# Fitting a nanobody to the surface of Ta1429

A protein surface that mixes charged side chains, exposed backbone and small nonpolar patches poses a difficult chemical problem. Water already satisfies its polar groups, so a binder must replace the hydrogen bonds it displaces while also matching the shape beneath them. The site considered here, on the UPF0159 protein Ta1429 from Thermoplasma acidophilum, presented such a mixture across helices, loops and a stretch of strand.

Target sequence: EKVRLIKYSNEREEMQKVLALLMYPFAEDASGIISRIKAMELSEASAILERIRDLRKNRRMKVGRPFEAVNYVFEVTTNYGAFRDLQRHRFLSIVRKPLTVSYGFDVPPIIAKMPDLSEEYAEAMKDAERVYRIIKERYGAWIAQYAVPFAYRYPVVFTTNLAEATYFIELRSTPQAHFDLRDIAIRMYNEIKSVHPSLAGIIKFV

The binder was a nanobody of 122 residues, with three variable loops, CDR1 to CDR3, carried on a framework.

Starting sequence: QVQLVESGGALVQPGGSLRLSCAASGFTFSNYAMRWYRQAPGKEREWVAGISYSGGSTSYEDSVKGRFTISRDDARNTVYLQMNSLKPEDTAVYYCATEGDYVWGSYEFDSWGQGTQVTVSS

This is the structural model for those sequences.
Amino acid sequence: EKVRLIKYSNEREEMQKVLALLMYPFAEDASGIISRIKAMELSEASAILERIRDLRKNRRMKVGRPFEAVNYVFEVTTNYGAFRDLQRHRFLSIVRKPLTVSYGFDVPPIIAKMPDLSEEYAEAMKDAERVYRIIKERYGAWIAQYAVPFAYRYPVVFTTNLAEATYFIELRSTPQAHFDLRDIAIRMYNEIKSVHPSLAGIIKFV
Amino acid sequence: QVQLVESGGALVQPGGSLRLSCAASGFTFSNYAMRWYRQAPGKEREWVAGISYSGGSTSYEDSVKGRFTISRDDARNTVYLQMNSLKPEDTAVYYCATEGDYVWGSYEFDSWGQGTQVTVSS
């Protein structure tokens, strides 16, 4: 699975946290906020979130800091080139394995259209695999990873929040974005929407 | 007590259509997002579609996009799955569910119905 959502919390609980943080600057005390939010029907909470979504006119209008309270853990399996681009975003933590040849490689679409180039590309990847295995046997896996072409895949796990995920998804889902990152962004959006349909509404410009 | 009762499963030919229903009771239905899952023989249960509390936001697993439509009727406490252009790989027992925390493959809610069997074959 290219993108897996591996940890999330109950949407109602997450919505209550977001609403509490949205209301706090306007309240005299925190206990009054908590009482009002606990008494609030879920349909009313959803309507407030839908109104916030409607006020965002374009993707340059960021979501507010209260949405940082909603956290997710993703596992993404992608090629090293896409991973380097992914690292440019402010994810809270990233854990990855050493580069290896075990997860296969991606063929760029332009090469995939050309059977002769596809075959030549695949043979080059097999040659890199052979070199990787020789270096691994002689000098160990850590040194061998320098022989792994950028096209090879590996899984990474990272934590993000709904505010950062919204920014990333809206930035990278555009047709101008690199294909690999666009695919990851759209898949992340679909994963969030599947478990948090109401909160995913804040991700407007997909 | 939370109860979810799925119905509408049948044997259909490839390319056919079915509409599944899930009747909910024991909770305030309009306050909960609803989801459909399916389980093919020998496989783990997989997510298929979701719908928000308000019905304003829907989502689908890639293999069913454009073919399946989730909807809800809060007056009847029922969520629906309209399945069009059915394929043999859609053969499964279909379950509905409501939200709970998801931690490494588990929902906090342990309220699954018996499911409804959908079989797509010639």

Residues were numbered sequentially along each chain, not by an antibody convention. Every structure and every effect on binding came from computational prediction, and none was measured. Each candidate was made from the working design, meaning the best design up to that point.

## The variable loops

The first candidate combined A33S in CDR1 with Y107S in CDR3. The starting design had no reliable placement on the target, so neither Ala33 nor Tyr107 had assignable contacts. Predicted binding after these substitutions remained comparably poor. Adding a hydroxyl to one loop and removing a ring from another left the placement uncertain, and the starting design was kept.

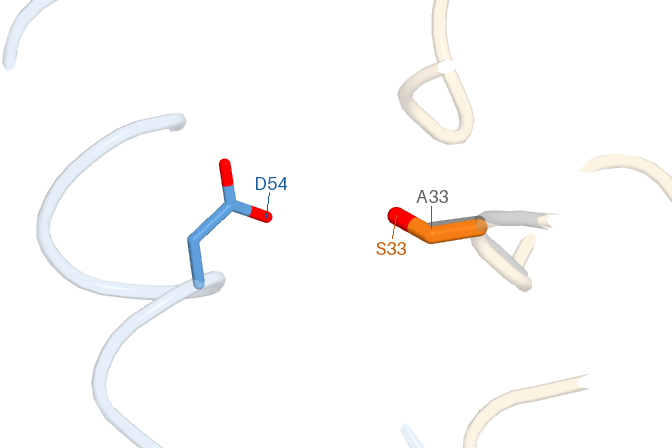
A33S is shown near target Asp54, with the old binder laid onto the new pose, the old side chain gray, the new one orange and the target residue blue. In every panel, a dashed line is a polar contact in that particular model; some don't hold up in repeat predictions, and the text doesn't count them.

S54K replaced a small CDR2 serine, also without a defined partner, with a long, positively charged side chain. Once it was made, the modelled interaction was as poor as before. Lys54 had no dependable contacts to interpret and was not retained.

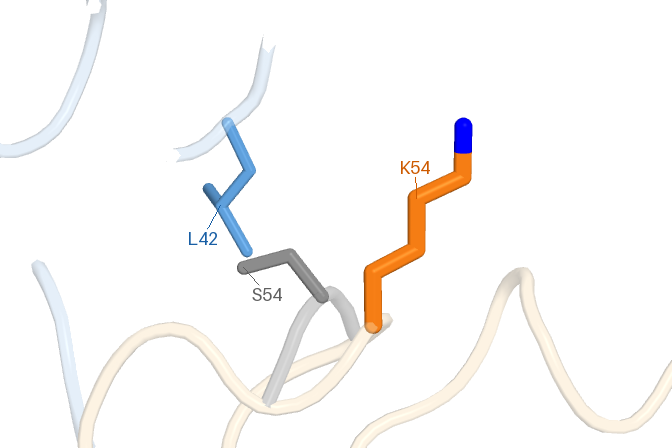
S54K is shown near target Leu42, with the old binder overlaid on the new pose.

The next candidate joined S30D in CDR1 to T98K and S111Y in CDR3, all at positions with no established contacts. The computed verdict was unchanged, poor binding. Two charges and an aromatic ring did not settle the nanobody on the target, and all three were dropped.

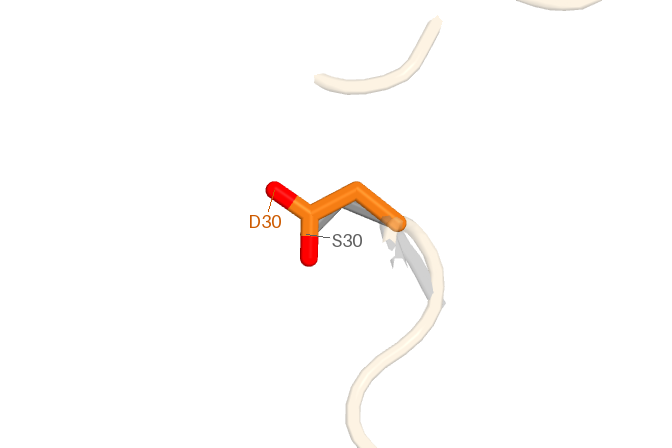
S30D is shown with the old binder laid onto the new pose and no target residue close enough to draw.

A33R and S54E put opposite charges into CDR1 and CDR2, replacing small residues whose partners were unknown. The pair was predicted to make the nanobody neither a tighter nor a looser binder. Its position stayed unresolved, so the working design did not change.

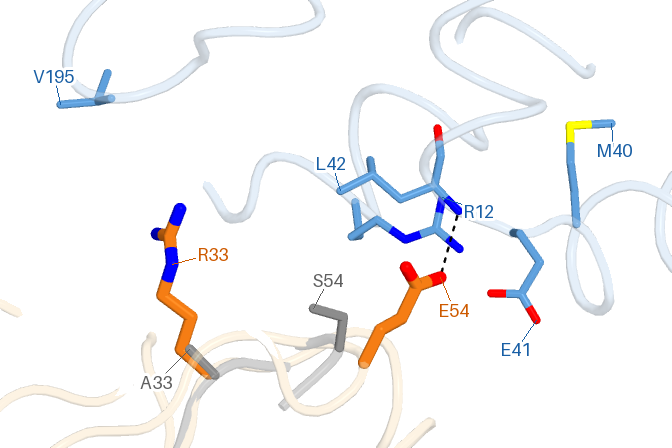
S54E and A33R are shown with target Arg12, Met40, Glu41, Leu42 and Val195, the old binder overlaid on the new pose.

Y53K and S54N altered neighboring CDR2 residues, again with no known contacts to lose. Expected binding remained about as weak as at the start. Without a trustworthy pose, no structural reason could be given, and both substitutions were set aside.

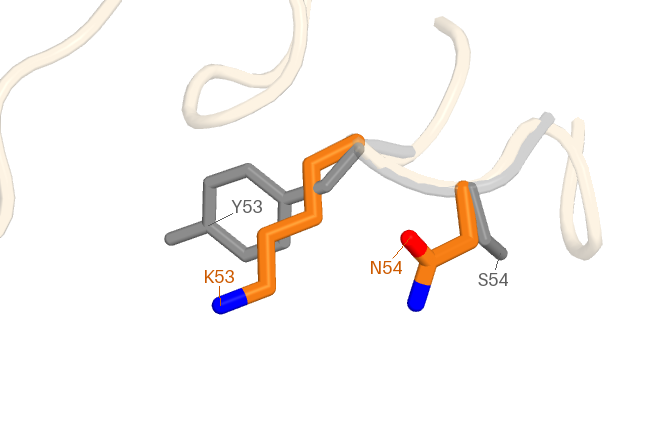
Y53K and S54N are shown with the old binder laid onto the new pose and no target residue within drawing distance.

## CDR2 and its neighbors

Another candidate carried G50T, S52N and S59A in CDR2 together with T98K in CDR3. None of the old residues had a defined place against the target. Once these substitutions were made, the predicted interaction was strengthened, and this became the working design.

The nanobody now had a credible pose. Its Thr50 rested against target Ser194 and hydrogen-bonded to that residue's backbone, while its Ala59 lay against target Pro197. Binder Asn52 and Lys98 made no persistent contact. Short side chains plausibly allowed a close approach to the end of this target helix, although no single substitution could be credited.

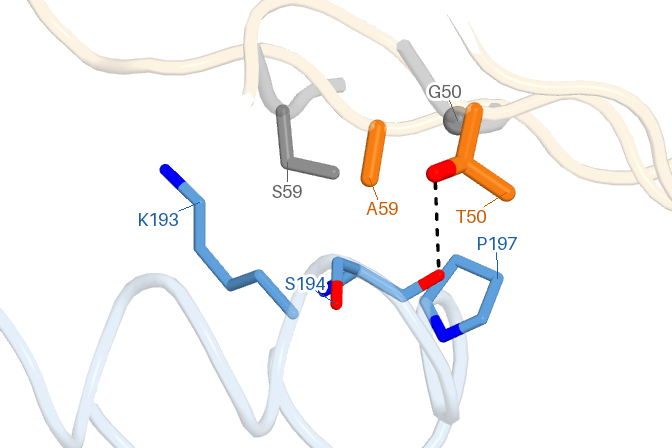
S59A and G50T are shown with target Lys193, Ser194 and Pro197.

N31D and A33R in CDR1 were then combined with T50A, N52S and S54E in CDR2. Of the old residues, only Thr50 touched the target consistently, at Ser194. The verdict was greatly improved predicted binding, and all five substitutions were carried forward.

Binder Arg33 lay against target Val195 and hydrogen-bonded to its backbone, and binder Glu54 formed a salt bridge with target Arg12. Ala50 only grazed target Ser194, while Asp31 and Ser52 had no steady partners. Elsewhere, binder Glu99 gained packing and a hydrogen bond with target Tyr8, and binder Glu44 met target Arg187, although binder Ser57 lost its hydrogen bond to target Ser198. The gains presumably outweighed the losses. A33R and S54E had not helped the starting design, which suggested that any benefit from them depended on the surrounding sequence.

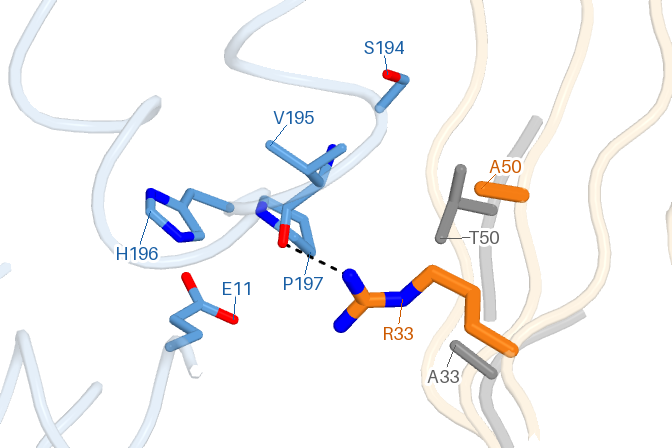
A33R and T50A are shown with target Glu11, Ser194, Val195, His196 and Pro197.

## CDR3 and the target's N-terminal loop

Y107V exchanged a CDR3 tyrosine for a short, branched side chain. Tyr107 had stretched along target Tyr8, Ser9 and Asn10, with a hydrogen bond to Asn10 and a backbone-to-backbone hydrogen bond with Tyr8. The substitution was predicted to make the nanobody a far looser binder, and it was rejected.

The complex could no longer be placed with confidence. Valine lacks both the broad ring and the hydroxyl, so it probably could not hold CDR3 against this target loop. Because the substitution came alone, the loss could be assigned to this position.

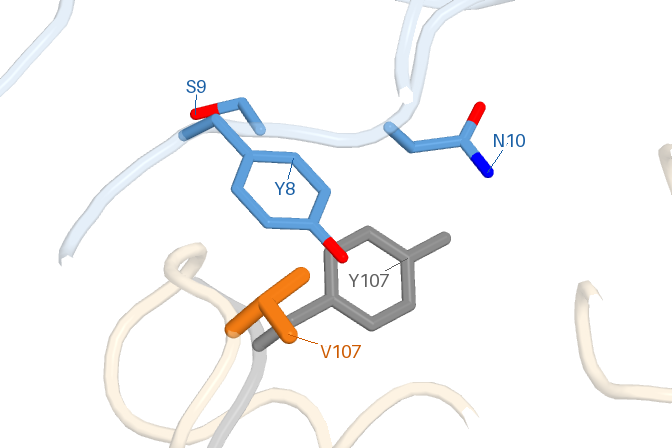
Y107V is shown with target Tyr8, Ser9 and Asn10.

## Around target Val195 and Pro197

R33Q in CDR1 came with W104Y in CDR3. Arg33 had packed against target Val195 and bonded to its backbone, whereas Trp104 had no lasting contact. Modelled binding deteriorated, and the working design was kept.

Gln33 preserved the backbone hydrogen bond and packed against target Pro197, while Tyr104 found no partner. Some contacts appeared elsewhere, but binder Glu44 and Glu99 lost their packing against target Arg187 and Tyr8, respectively, and binder Tyr102 lost a hydrogen bond to target Glu13. Removing the positive charge near target Glu11 may have mattered, though the two substitutions were not separated.

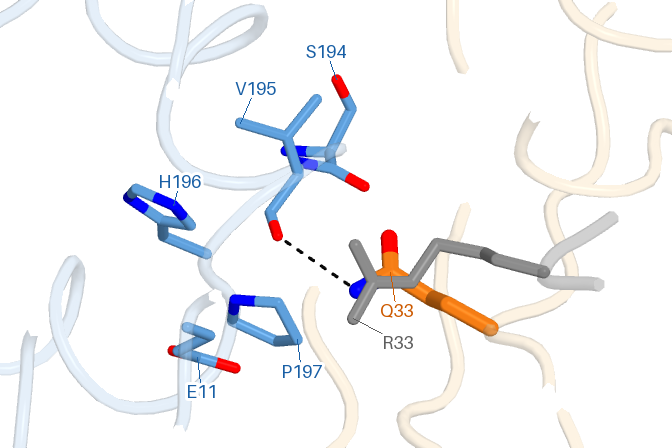
R33Q is shown with target Glu11, Ser194, Val195, His196 and Pro197.

S52W in CDR2 and W104K in CDR3 both replaced residues without steady target contacts. Once they were made, the computed interaction stayed about level with that of the working design, and neither was adopted. Trp52 covered target Val195 and Pro197, Lys104 remained unengaged, and binder Arg35 lost its packing against target Ser194. The added nonpolar contact apparently brought no net benefit.

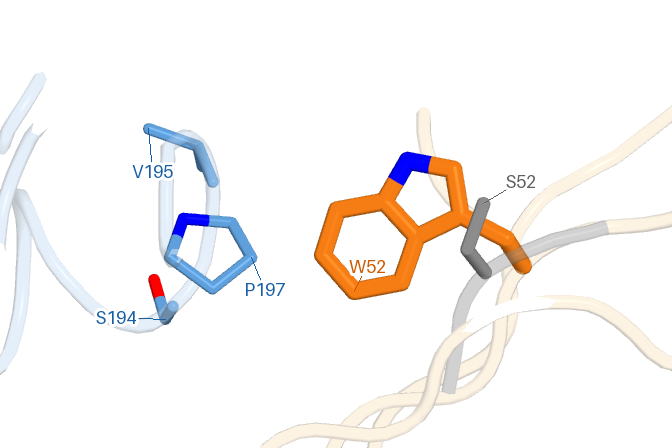
S52W is shown with target Ser194, Val195 and Pro197.

R33K, A50T and S106Y changed one residue in each loop. Arg33 had engaged target Val195, Ala50 had brushed target Ser194, and Ser106 had rested on target Lys7. The predicted verdict was improved binding, and all three entered the working design.

Lys33 formed a salt bridge with target Glu11 while lying against target Val195 and Pro197, a setting suited to a charged tip on a hydrocarbon stem. Thr50 restored the hydrogen bond to the backbone of target Ser194 and also touched Pro197. Tyr106 stayed on target Lys7. Binder Ser57 regained its bond to target Ser198, while binder Glu44 and Tyr102 gave up contacts. The new polar pairings were a likely source of the gain, but neither was tested alone.

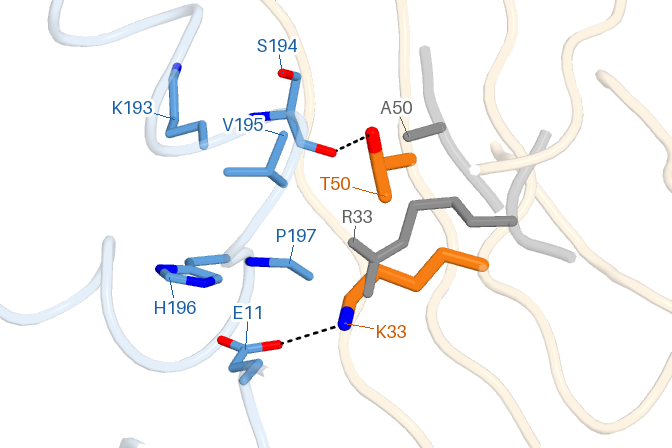
R33K and A50T are shown with target Glu11 and the stretch from Lys193 to Pro197.

## CDR3 and the target strand

W104K, Y106S and F109W all lay in CDR3. Tyr106 had leaned on target Lys7, while Trp104 and Phe109 had no regular partners. The candidate was expected to bind neither more tightly nor more loosely, and it was not kept. Ser106 just reached target Lys7, Trp109 skimmed target Arg4, and Lys104 made no stable contact. The ring at position 106 therefore seemed dispensable.

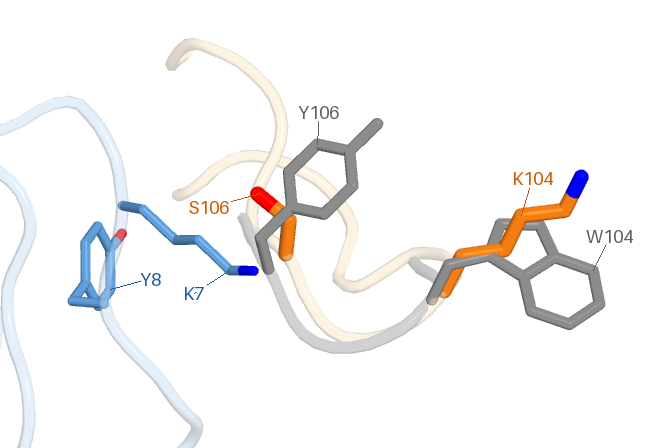
Y106S and W104K are shown with target Lys7 and Tyr8.

## The CDR2 face, from target Lys193 to Leu42

A59I enlarged a CDR2 residue whose methyl group had sat against target Lys193 and Pro197. Predicted binding deteriorated sharply, so alanine was retained.

Ile59 touched the same target residues, but binder Lys33 lost its salt bridge with target Glu11 and its packing on Glu11 and Pro197. Meanwhile, framework Glu44 gained contacts with target Lys2 and Arg187. The bulkier side chain probably acted as a wedge, shifting the nanobody at the expense of contacts in another loop.

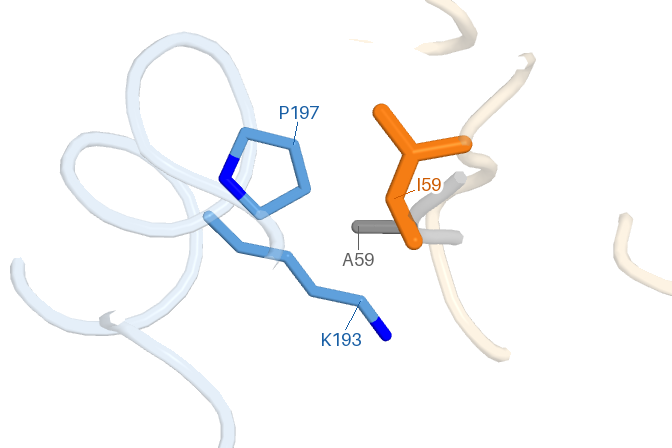
A59I is shown with target Lys193 and Pro197.

S52T in CDR2 was accompanied by W104K and Y106S. Ser52 had lightly touched target Leu42 and Pro197, Tyr106 had contacted target Lys7, and Trp104 had been unengaged. With these substitutions, the modelled interaction was essentially preserved, and the working design stood.

Thr52 settled against target Pro197, while Lys104 and Ser106 had no steady contacts. Binder Lys33 traded its packing on Pro197 for a hydrogen bond to the backbone of target Val195. These small exchanges may have balanced one another.

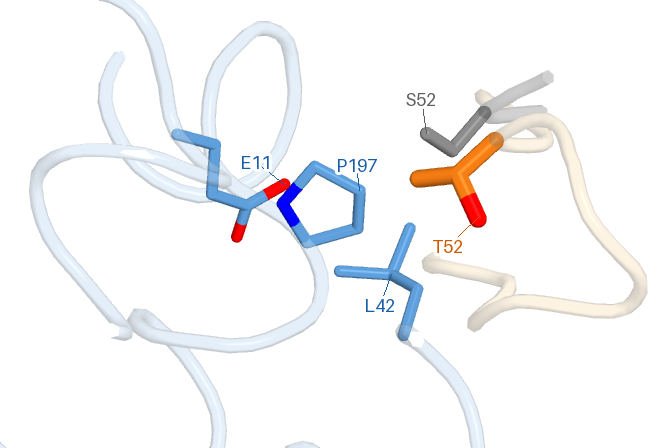
S52T is shown with target Glu11, Leu42 and Pro197.

D31E in CDR1, Y53F in CDR2 and W104K in CDR3 were made together. Tyr53 had lain against target Leu42, and the other two residues had no consistent contacts. The computed verdict was improved binding, and the three substitutions were kept.

None of the new residues touched the target steadily, and binder Ser57 lost its packing against target Ser198, so the contacts did not explain the gain. W104K had also appeared in three candidates with little net change, but its own effect was never isolated.

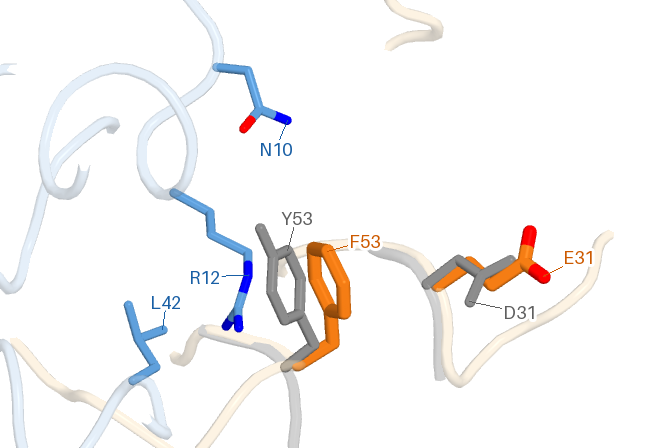
Y53F and D31E are shown with target Asn10, Arg12 and Leu42.

## The whole interface

That candidate was the best overall, with a confidently modelled interface and far better predicted binding than the start. It carried N31E, A33K, G50T, Y53F, S54E, S59A, T98K, W104K and S106Y.

Final sequence: QVQLVESGGALVQPGGSLRLSCAASGFTFSEYKMRWYRQAPGKEREWVATISFEGGSTAYEDSVKGRFTISRDDARNTVYLQMNSLKPEDTAVYYCAKEGDYVKGYYEFDSWGQGTQVTVSS

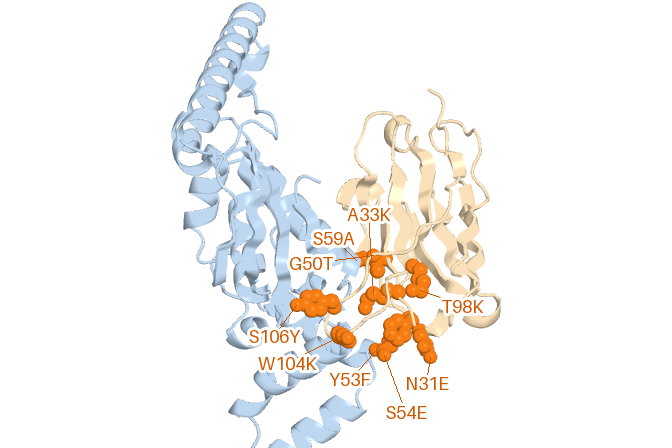
The whole final complex is shown with the target pale blue, the binder pale orange and the side chains that differ from the start as orange spheres.

The predictions most clearly favored tyrosine at binder position 107, spread along target Tyr8 to Asn10, and a small alanine at 59, against target Lys193 and Pro197. On the less direct evidence of combined substitutions, they favored lysine at 33 for target Glu11, glutamate at 54 for target Arg12, and threonine at 50 for the backbone of target Ser194.

Unchanged residues completed the modelled interface, though none was tested by substitution. Binder Arg35 and Glu99 hydrogen-bonded to target Tyr8, and framework Trp47 covered target Asn190, Lys193 and Ser194. Framework Glu44 and Asp62 formed salt bridges with target Arg187 and Lys193, respectively.

Binder positions 52, 104 and 106 appeared tolerant of quite different side chains. The predictions argued against shrinking Tyr107, adding bulk at 59 and, more tentatively, removing the positive charge at 33. Overall, they favored compact side chains against the end of the target helix, complementary charges around it, and a tyrosine along the neighboring loop.